The target was spore-associated protein A: MTAGLLFVSASAAGAVGYGLCGSGHQLVDSAPIGSLGTAYLTWNAKAGTNCVVVVRKEPGAAVSMNAMIGRDDGVQDVDSGYYTSYAGPVFVNGRGSCIDWGGVIQNQEVNRWNSHCG

The starting binder was a nanobody, numbered sequentially along its chain: QVQLVETGGGLVQPGGSLRLSCTASGFTISSNTLYWVRQAPGKGLEWLSGIIGGGRFKSYARSVKGRFTISRDNAKNTLYLQMNSLQPDDTAVYFCVKLPADDSGSPGFNYWGQGTQVTVSS

In silico complex, binder last:
């Protein structure tokens, strides 16, 4: 139980986001979605995959949510639905590529373009 | 001045199809996030679909995935919603919505059209 606290970097929303992409994925970036939550970008060096999960700051009644990740060549993965807590995880093979990624919670959106190339 | 005008609503039989249009002025749709939402009689707002990330991604609510298709025509500055296999519970006022340029955390959807009525009835 307390081990999760050391991995969270003192953020309750971050603790949930870190584990959703799987144990081989390390956090490499995050972006706030207004005041409603956070999009997390992770990387698994063994698999060569990037993963995004979108986590609400305050879980509650289901609201519209989207998690998005894509490469410049058009390969993409999107999770959309009505969720109480999170959207995703979504994955692309990101080795040797730049990544477009982001998330939406209700009317709040964040996007990051042409990032984490390599 | 941001303005959105929806057209294409009407009366349709169950199982039928309609295409809604949303013509934008005051901004260019090609790099903006736009949604379709609806409000059924006596109900709250229901998000349906979006062109997200300034057009990079398309998304759909589970209730309409496979039946509705969002698209746009950048030359006409117009957003579309193709609605197939319509059923009586799709009866609602349909709105197109532009997300704000900032992510300040304001609740709800900020830039709206006037809405277009869709009625699905035998």

All effects on binding described here, like the structures behind them, were predicted by a model and not measured in a laboratory.

## Round 1: Positions 103 and 106

Swapping D to Q at position 103 and S to Q at position 106, both in the binder's CDR3 loop, left predicted affinity essentially unchanged. Either residue at 103 only grazed target Q108 and E109. Position 106 gave up its backbone hydrogen bond to target Q108, which suggested that this bond mattered little. The starting nanobody remained the working design.

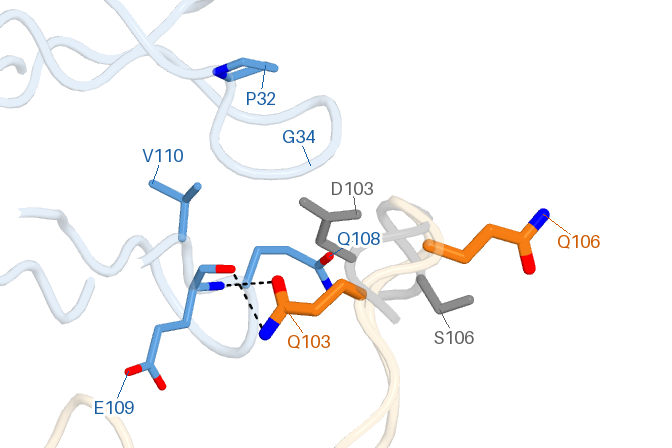
D to Q at position 103 and S to Q at position 106 near target Q108 and E109, with old side chains gray, new ones orange and target residues blue. Throughout, dashed lines are the polar contacts of just the one model drawn; the text counts only contacts that most of the models share.

## Round 2: Positions 33, 52 and 57

T to V at position 33 in CDR1 accompanied two CDR2 swaps, I to F at position 52 and F to Y at position 57. The variant came out far behind in the prediction and could not be placed reliably. Binder T33 had hydrogen-bonded to target E109, which valine's side chain cannot do. Binder I52 and F57 had both rested against target M68, where larger replacements may have been crowded.

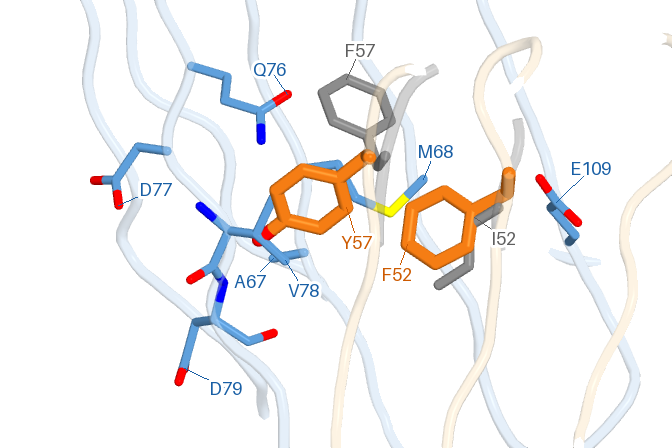
F to Y at position 57 and I to F at position 52, overlaid on the earlier pose near target M68, Q76 and V78.

## Round 3: Positions 33 and 109

With T to S at position 33 and F to P at position 109 in CDR3, predicted affinity was much higher. Serine kept the hydrogen bond to target E109 with less bulk. Binder F109 had only brushed target N107, and proline made no lasting contact. Target N107 nevertheless changed partners, losing its bond to the binder's G108 backbone while gaining one to N110 and packing against framework W47. The benefit may therefore have been indirect. Both swaps entered the working design.

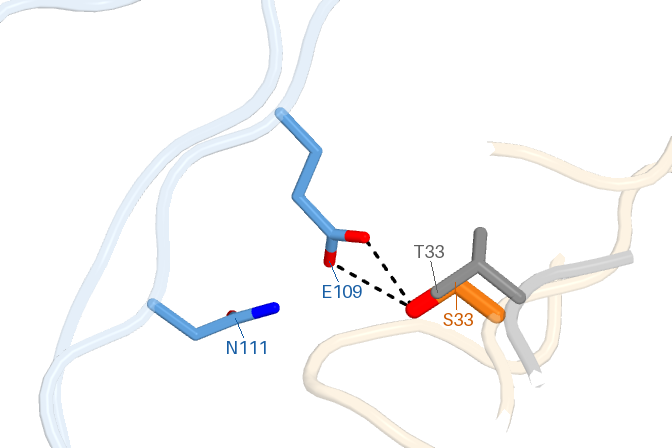
T to S at position 33 beside target E109 and N111.

## Round 4: Positions 54 and 57

G to F at position 54 and F to T at position 57 put the variant far behind in the prediction. No dependable complex emerged. The binder's F57 ring had covered target M68, I69, G70, Q76 and V78, probably too broad a patch for threonine. The new ring at 54 also needed room where glycine had skimmed target E109, N111 and W113.

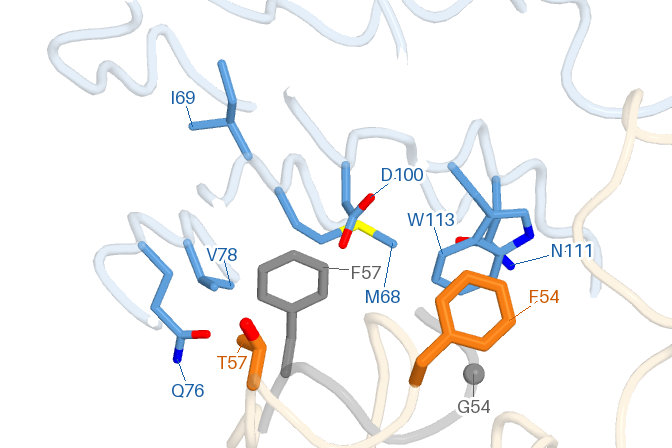
F to T at position 57 and G to F at position 54, overlaid on the earlier pose near target M68, V78 and W113.

## Round 5: Positions 52 and 53

Predicted affinity was much lower after I to Y at position 52 and G to Q at position 53, and the binding geometry became uncertain. Isoleucine had fitted against target N66, M68 and V104, while the glycine backbone had hydrogen-bonded to target E109. Added bulk plausibly prevented this close approach of CDR2.

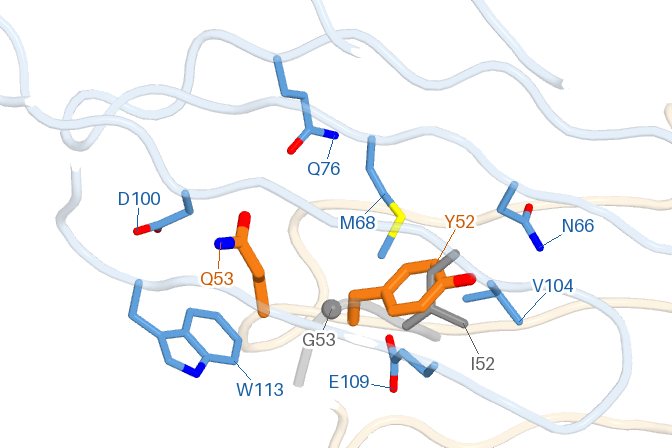
I to Y at position 52 and G to Q at position 53, overlaid on the earlier pose near target M68, V104 and E109.

## Round 6: Positions 53 and 57

The pairing of G to Y at position 53 with F to V at position 57 came out far behind, without a trustworthy predicted complex. Tyrosine may have disturbed the backbone bond to target E109. Valine, although hydrophobic, lacked the flat ring that had stretched from target M68 to V78.

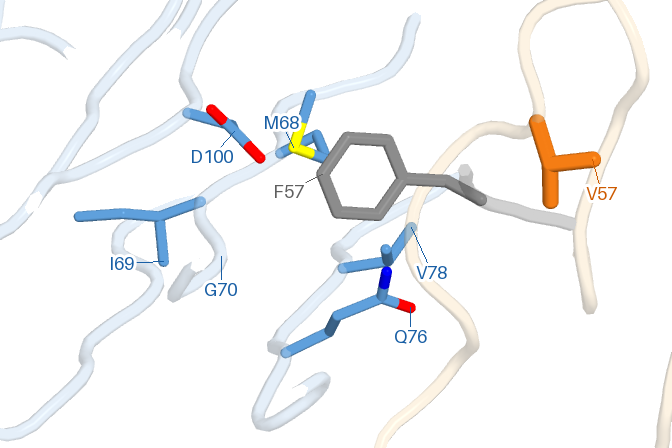
F to V at position 57 with target M68, Q76 and V78.

## Round 7: Positions 57 and 105

F to R at position 57 and G to R at position 105 in CDR3 lowered predicted affinity sharply. The model found no convincing placement. The first swap put a charge where a ring had packed on target M68 and V78. The second replaced a glycine whose main chain had bonded to that of target G34.

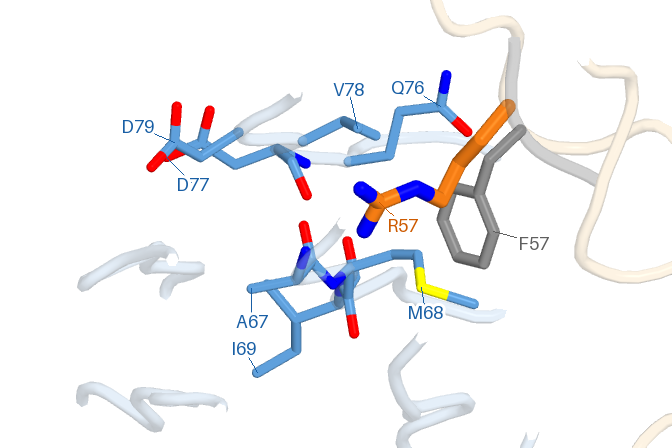
F to R at position 57, overlaid on the earlier pose near target M68, Q76 and V78.

## Round 8: Positions 33 and 110

A variant with S to R at position 33 and N to T at position 110 in CDR3 fell far behind in the prediction. Its orientation was unresolved. Arginine was probably too long for the site where serine had met target E109, and threonine may have been unable to reproduce asparagine's hydrogen bonds to target N107.

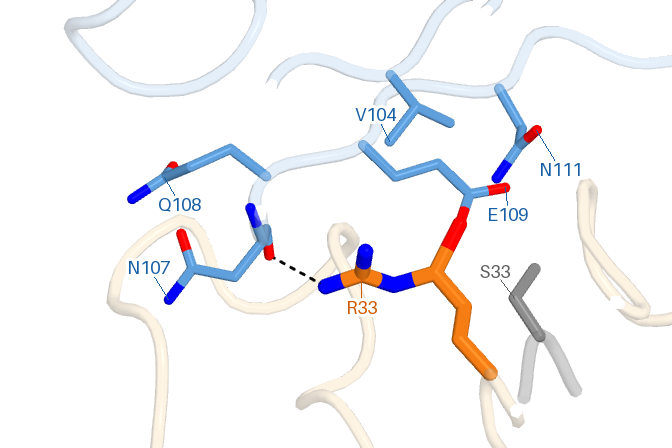
S to R at position 33 among target V104, N107 and E109.

## Round 9: Positions 33 and 100

The reversion S to T at position 33, joined by P to V at position 100 in CDR3, gave much lower predicted affinity. Threonine still bonded to target E109, and position 100 stayed in marginal contact, so the local changes explained little. Elsewhere, target N107 lost its packing with binder W47 and a hydrogen bond to binder N110, both gained in round 3.

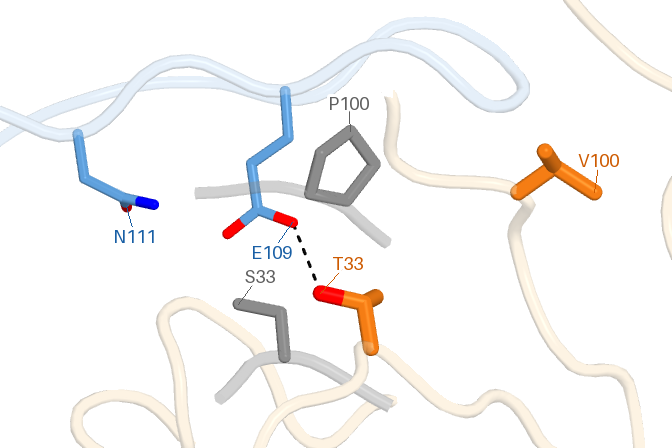
S to T at position 33 and P to V at position 100 near target E109 and N111.

## Round 10: Positions 33 and 102

S to M at position 33 and D to P at position 102 in CDR3 came out far behind in the prediction. Methionine traded the hydrogen bond to target E109 for packing on V104, N107 and E109, while proline, like aspartate, hardly reached the target. The binder shifted, and its Y35 lost a hydrogen bond to target N66. The new packing apparently could not compensate.

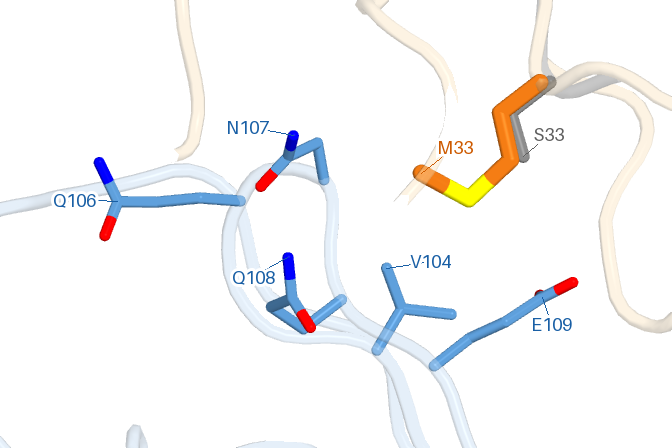
S to M at position 33 near target V104, N107 and E109, with the old binder overlaid on the new pose.

## Round 11: Positions 35 and 105

After Y to R at position 35 in CDR1 and G to Y at position 105, predicted affinity was far lower. Arginine bonded to the backbone of target Q106, abandoning tyrosine's partner, target N66. Position 105 lost its main-chain bond to target G34 and found no steady substitute. Binder S59 also parted from target S80, suggesting a wider disturbance of the polar contacts.

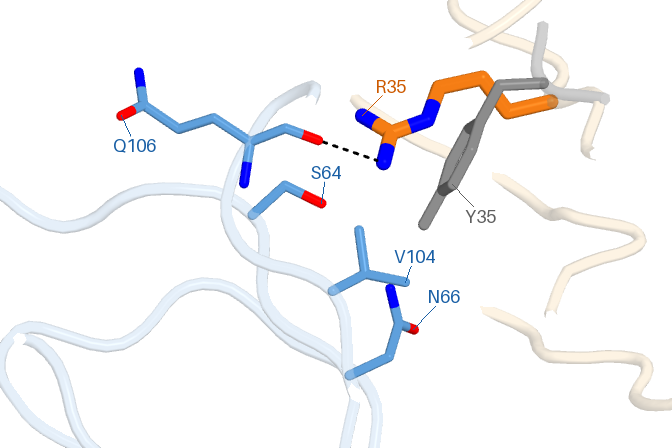
Y to R at position 35 with target N66 and Q106.

## Round 12: Positions 59 and 105

S to T at position 59 in CDR2, again with G to Y at position 105, finished far behind in the prediction. Serine had hydrogen-bonded to target N66 and S80, but threonine merely brushed them, perhaps because its methyl group misaligned the hydroxyl. Tyrosine now leaned on target P32, in place of glycine's bond to target G34.

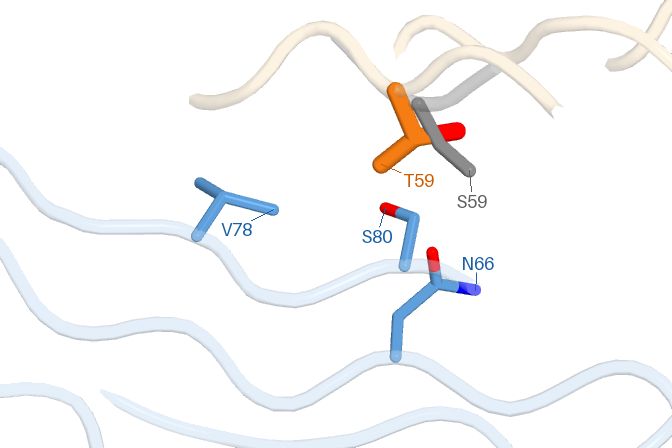
S to T at position 59 beside target N66, V78 and S80.

## Round 13: Positions 35 and 53

Combining Y to H at position 35 with G to R at position 53 made predicted affinity much lower and left no reliable arrangement. Histidine was probably too short to reach target N66 as tyrosine had. Arginine added bulk where the glycine backbone had approached target E109, and its complementary charge did not rescue the variant.

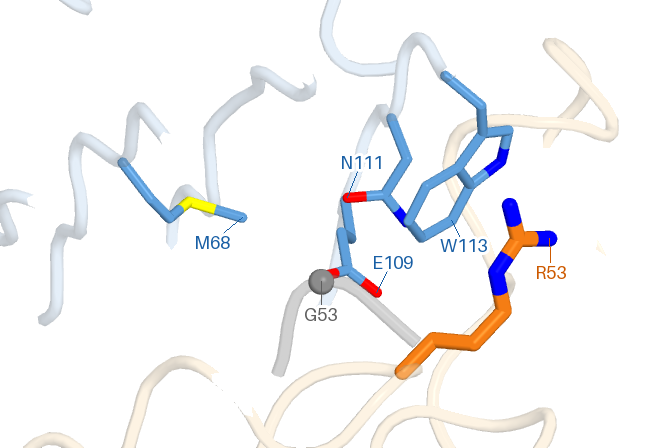
G to R at position 53, overlaid on the earlier pose near target M68, E109 and W113.

## Round 14: Positions 31, 101 and 110

S to N at position 31 in CDR1 was combined with A to S at position 101 and N to E at position 110 in CDR3. The variant came out ahead in the prediction. Positions 31 and 101 had no persistent contact before or after. Glutamate kept a hydrogen bond and packing with target N107 but lost asparagine's bond to its backbone. These contacts did not explain the gain. All three swaps joined the working design.

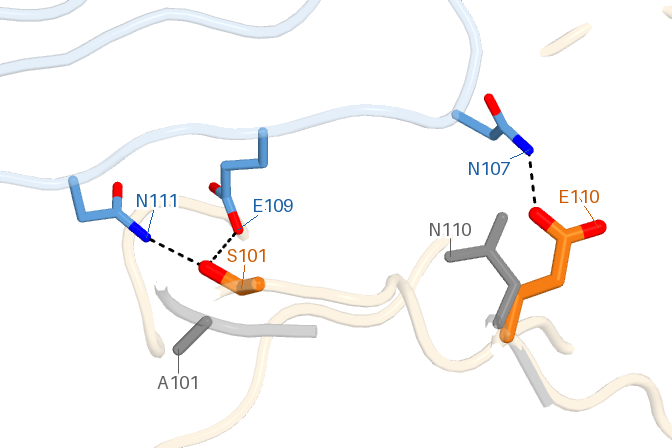
N to E at position 110 and A to S at position 101 near target N107 and E109.

## Round 15: Positions 33, 105 and 110

S to H at position 33, G to F at position 105 and E to L at position 110 brought far lower predicted affinity. The complex could not be modelled with confidence. Rings replaced the small serine at target E109 and the glycine near target P32 and V110, possibly crowding both sites. Leucine's side chain could not hydrogen-bond to target N107.

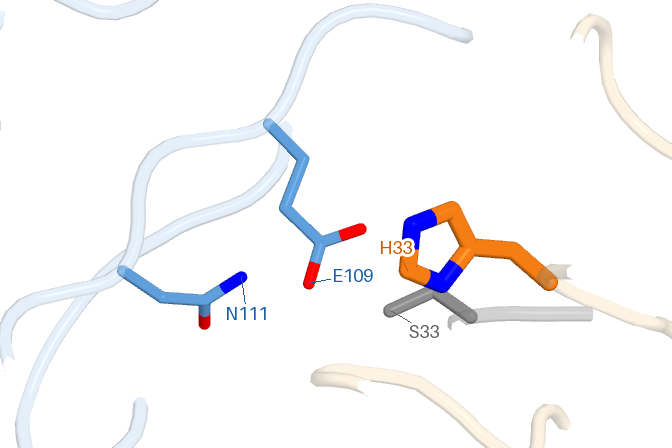
S to H at position 33 beside target E109 and N111.

## Round 16: Positions 100 and 106

Predicted affinity was higher with P to R at position 100 and S to E at position 106. Proline had only grazed target N107, whereas arginine formed main-chain hydrogen bonds with target N107 and E109. Binder D102 also paired with the backbone of target E109, and binder L99 gained packing on target V104. Position 106 had no stable contact either way. Because proline lacks a backbone NH, its removal plausibly let CDR3 pair with the target strand, whatever arginine's charge contributed. The working design took both swaps.

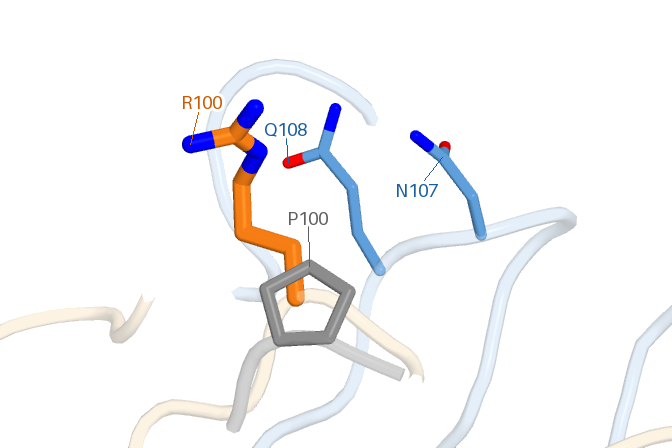
P to R at position 100 beside target N107 and Q108.

## Round 17: Positions 56 and 102

R to Q at position 56 in CDR2 and D to V at position 102 left the variant far behind in the prediction. Binder R56 had formed a salt bridge with target D100, and binder D102 another with target R112. Glutamine instead made a backbone hydrogen bond to target Q76, while valine packed on target I33 and G34 and kept main-chain pairing with E109 but not N111. Losing the charge pairs was a likely cause.

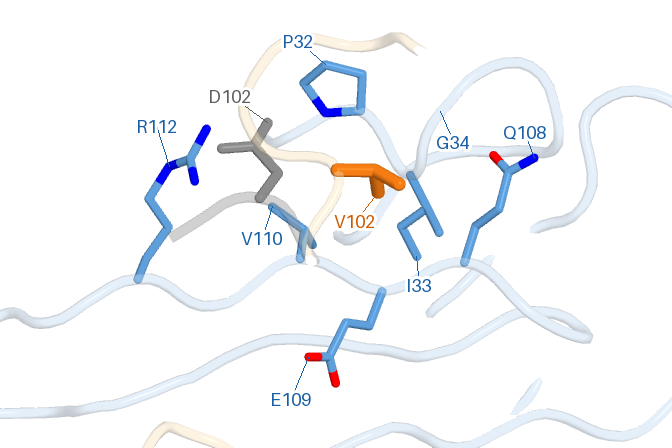
D to V at position 102 among target I33, G34, E109 and R112.

## The resulting design

The best design came from round 16 and stood far ahead of the start in the prediction. It carried the swaps of rounds 3, 14 and 16: QVQLVETGGGLVQPGGSLRLSCTASGFTISNNSLYWVRQAPGKGLEWLSGIIGGGRFKSYARSVKGRFTISRDNAKNTLYLQMNSLQPDDTAVYFCVKLRSDDSGEPGPEYWGQGTQVTVSS

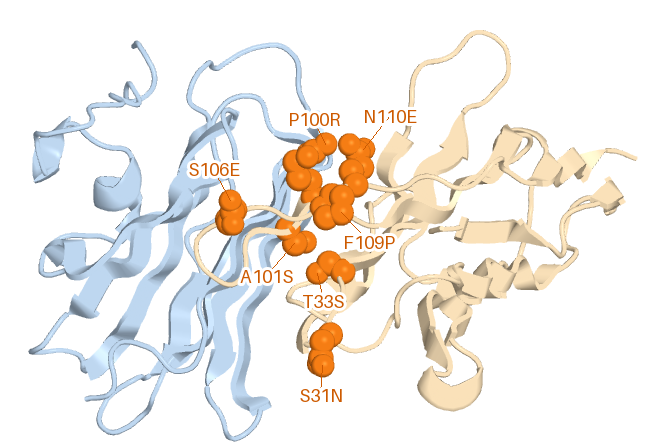
The final complex, with the target pale blue, the binder pale orange and side chains that differ from the start as orange spheres.

## What the target wanted

No swap was tested alone, so preferences at single positions remained inferences. The predictions favored a hydrophobic center, with binder I52 and the unmodified ring of F57 on the target strands around M68, and binder L99 against target V104. Around it they favored well-placed hydroxyls: binder S33 at target E109, Y35 at target N66, and S59 at target N66 and S80. Binder W47 and a polar residue at 110 held target N107.

They also favored a CDR3 backbone able to pair along target N107 to N111, with arginine preferred to proline at binder position 100, and complementary charges at binder R56 and D102 facing target D100 and R112.

The changes to avoid, on these predictions, were enlarging binder positions 33 or 52, replacing F57, disturbing the hydroxyls at 35 and 59, neutralizing the salt bridges, and putting bulky residues in place of the glycines at 53, 54 and 105.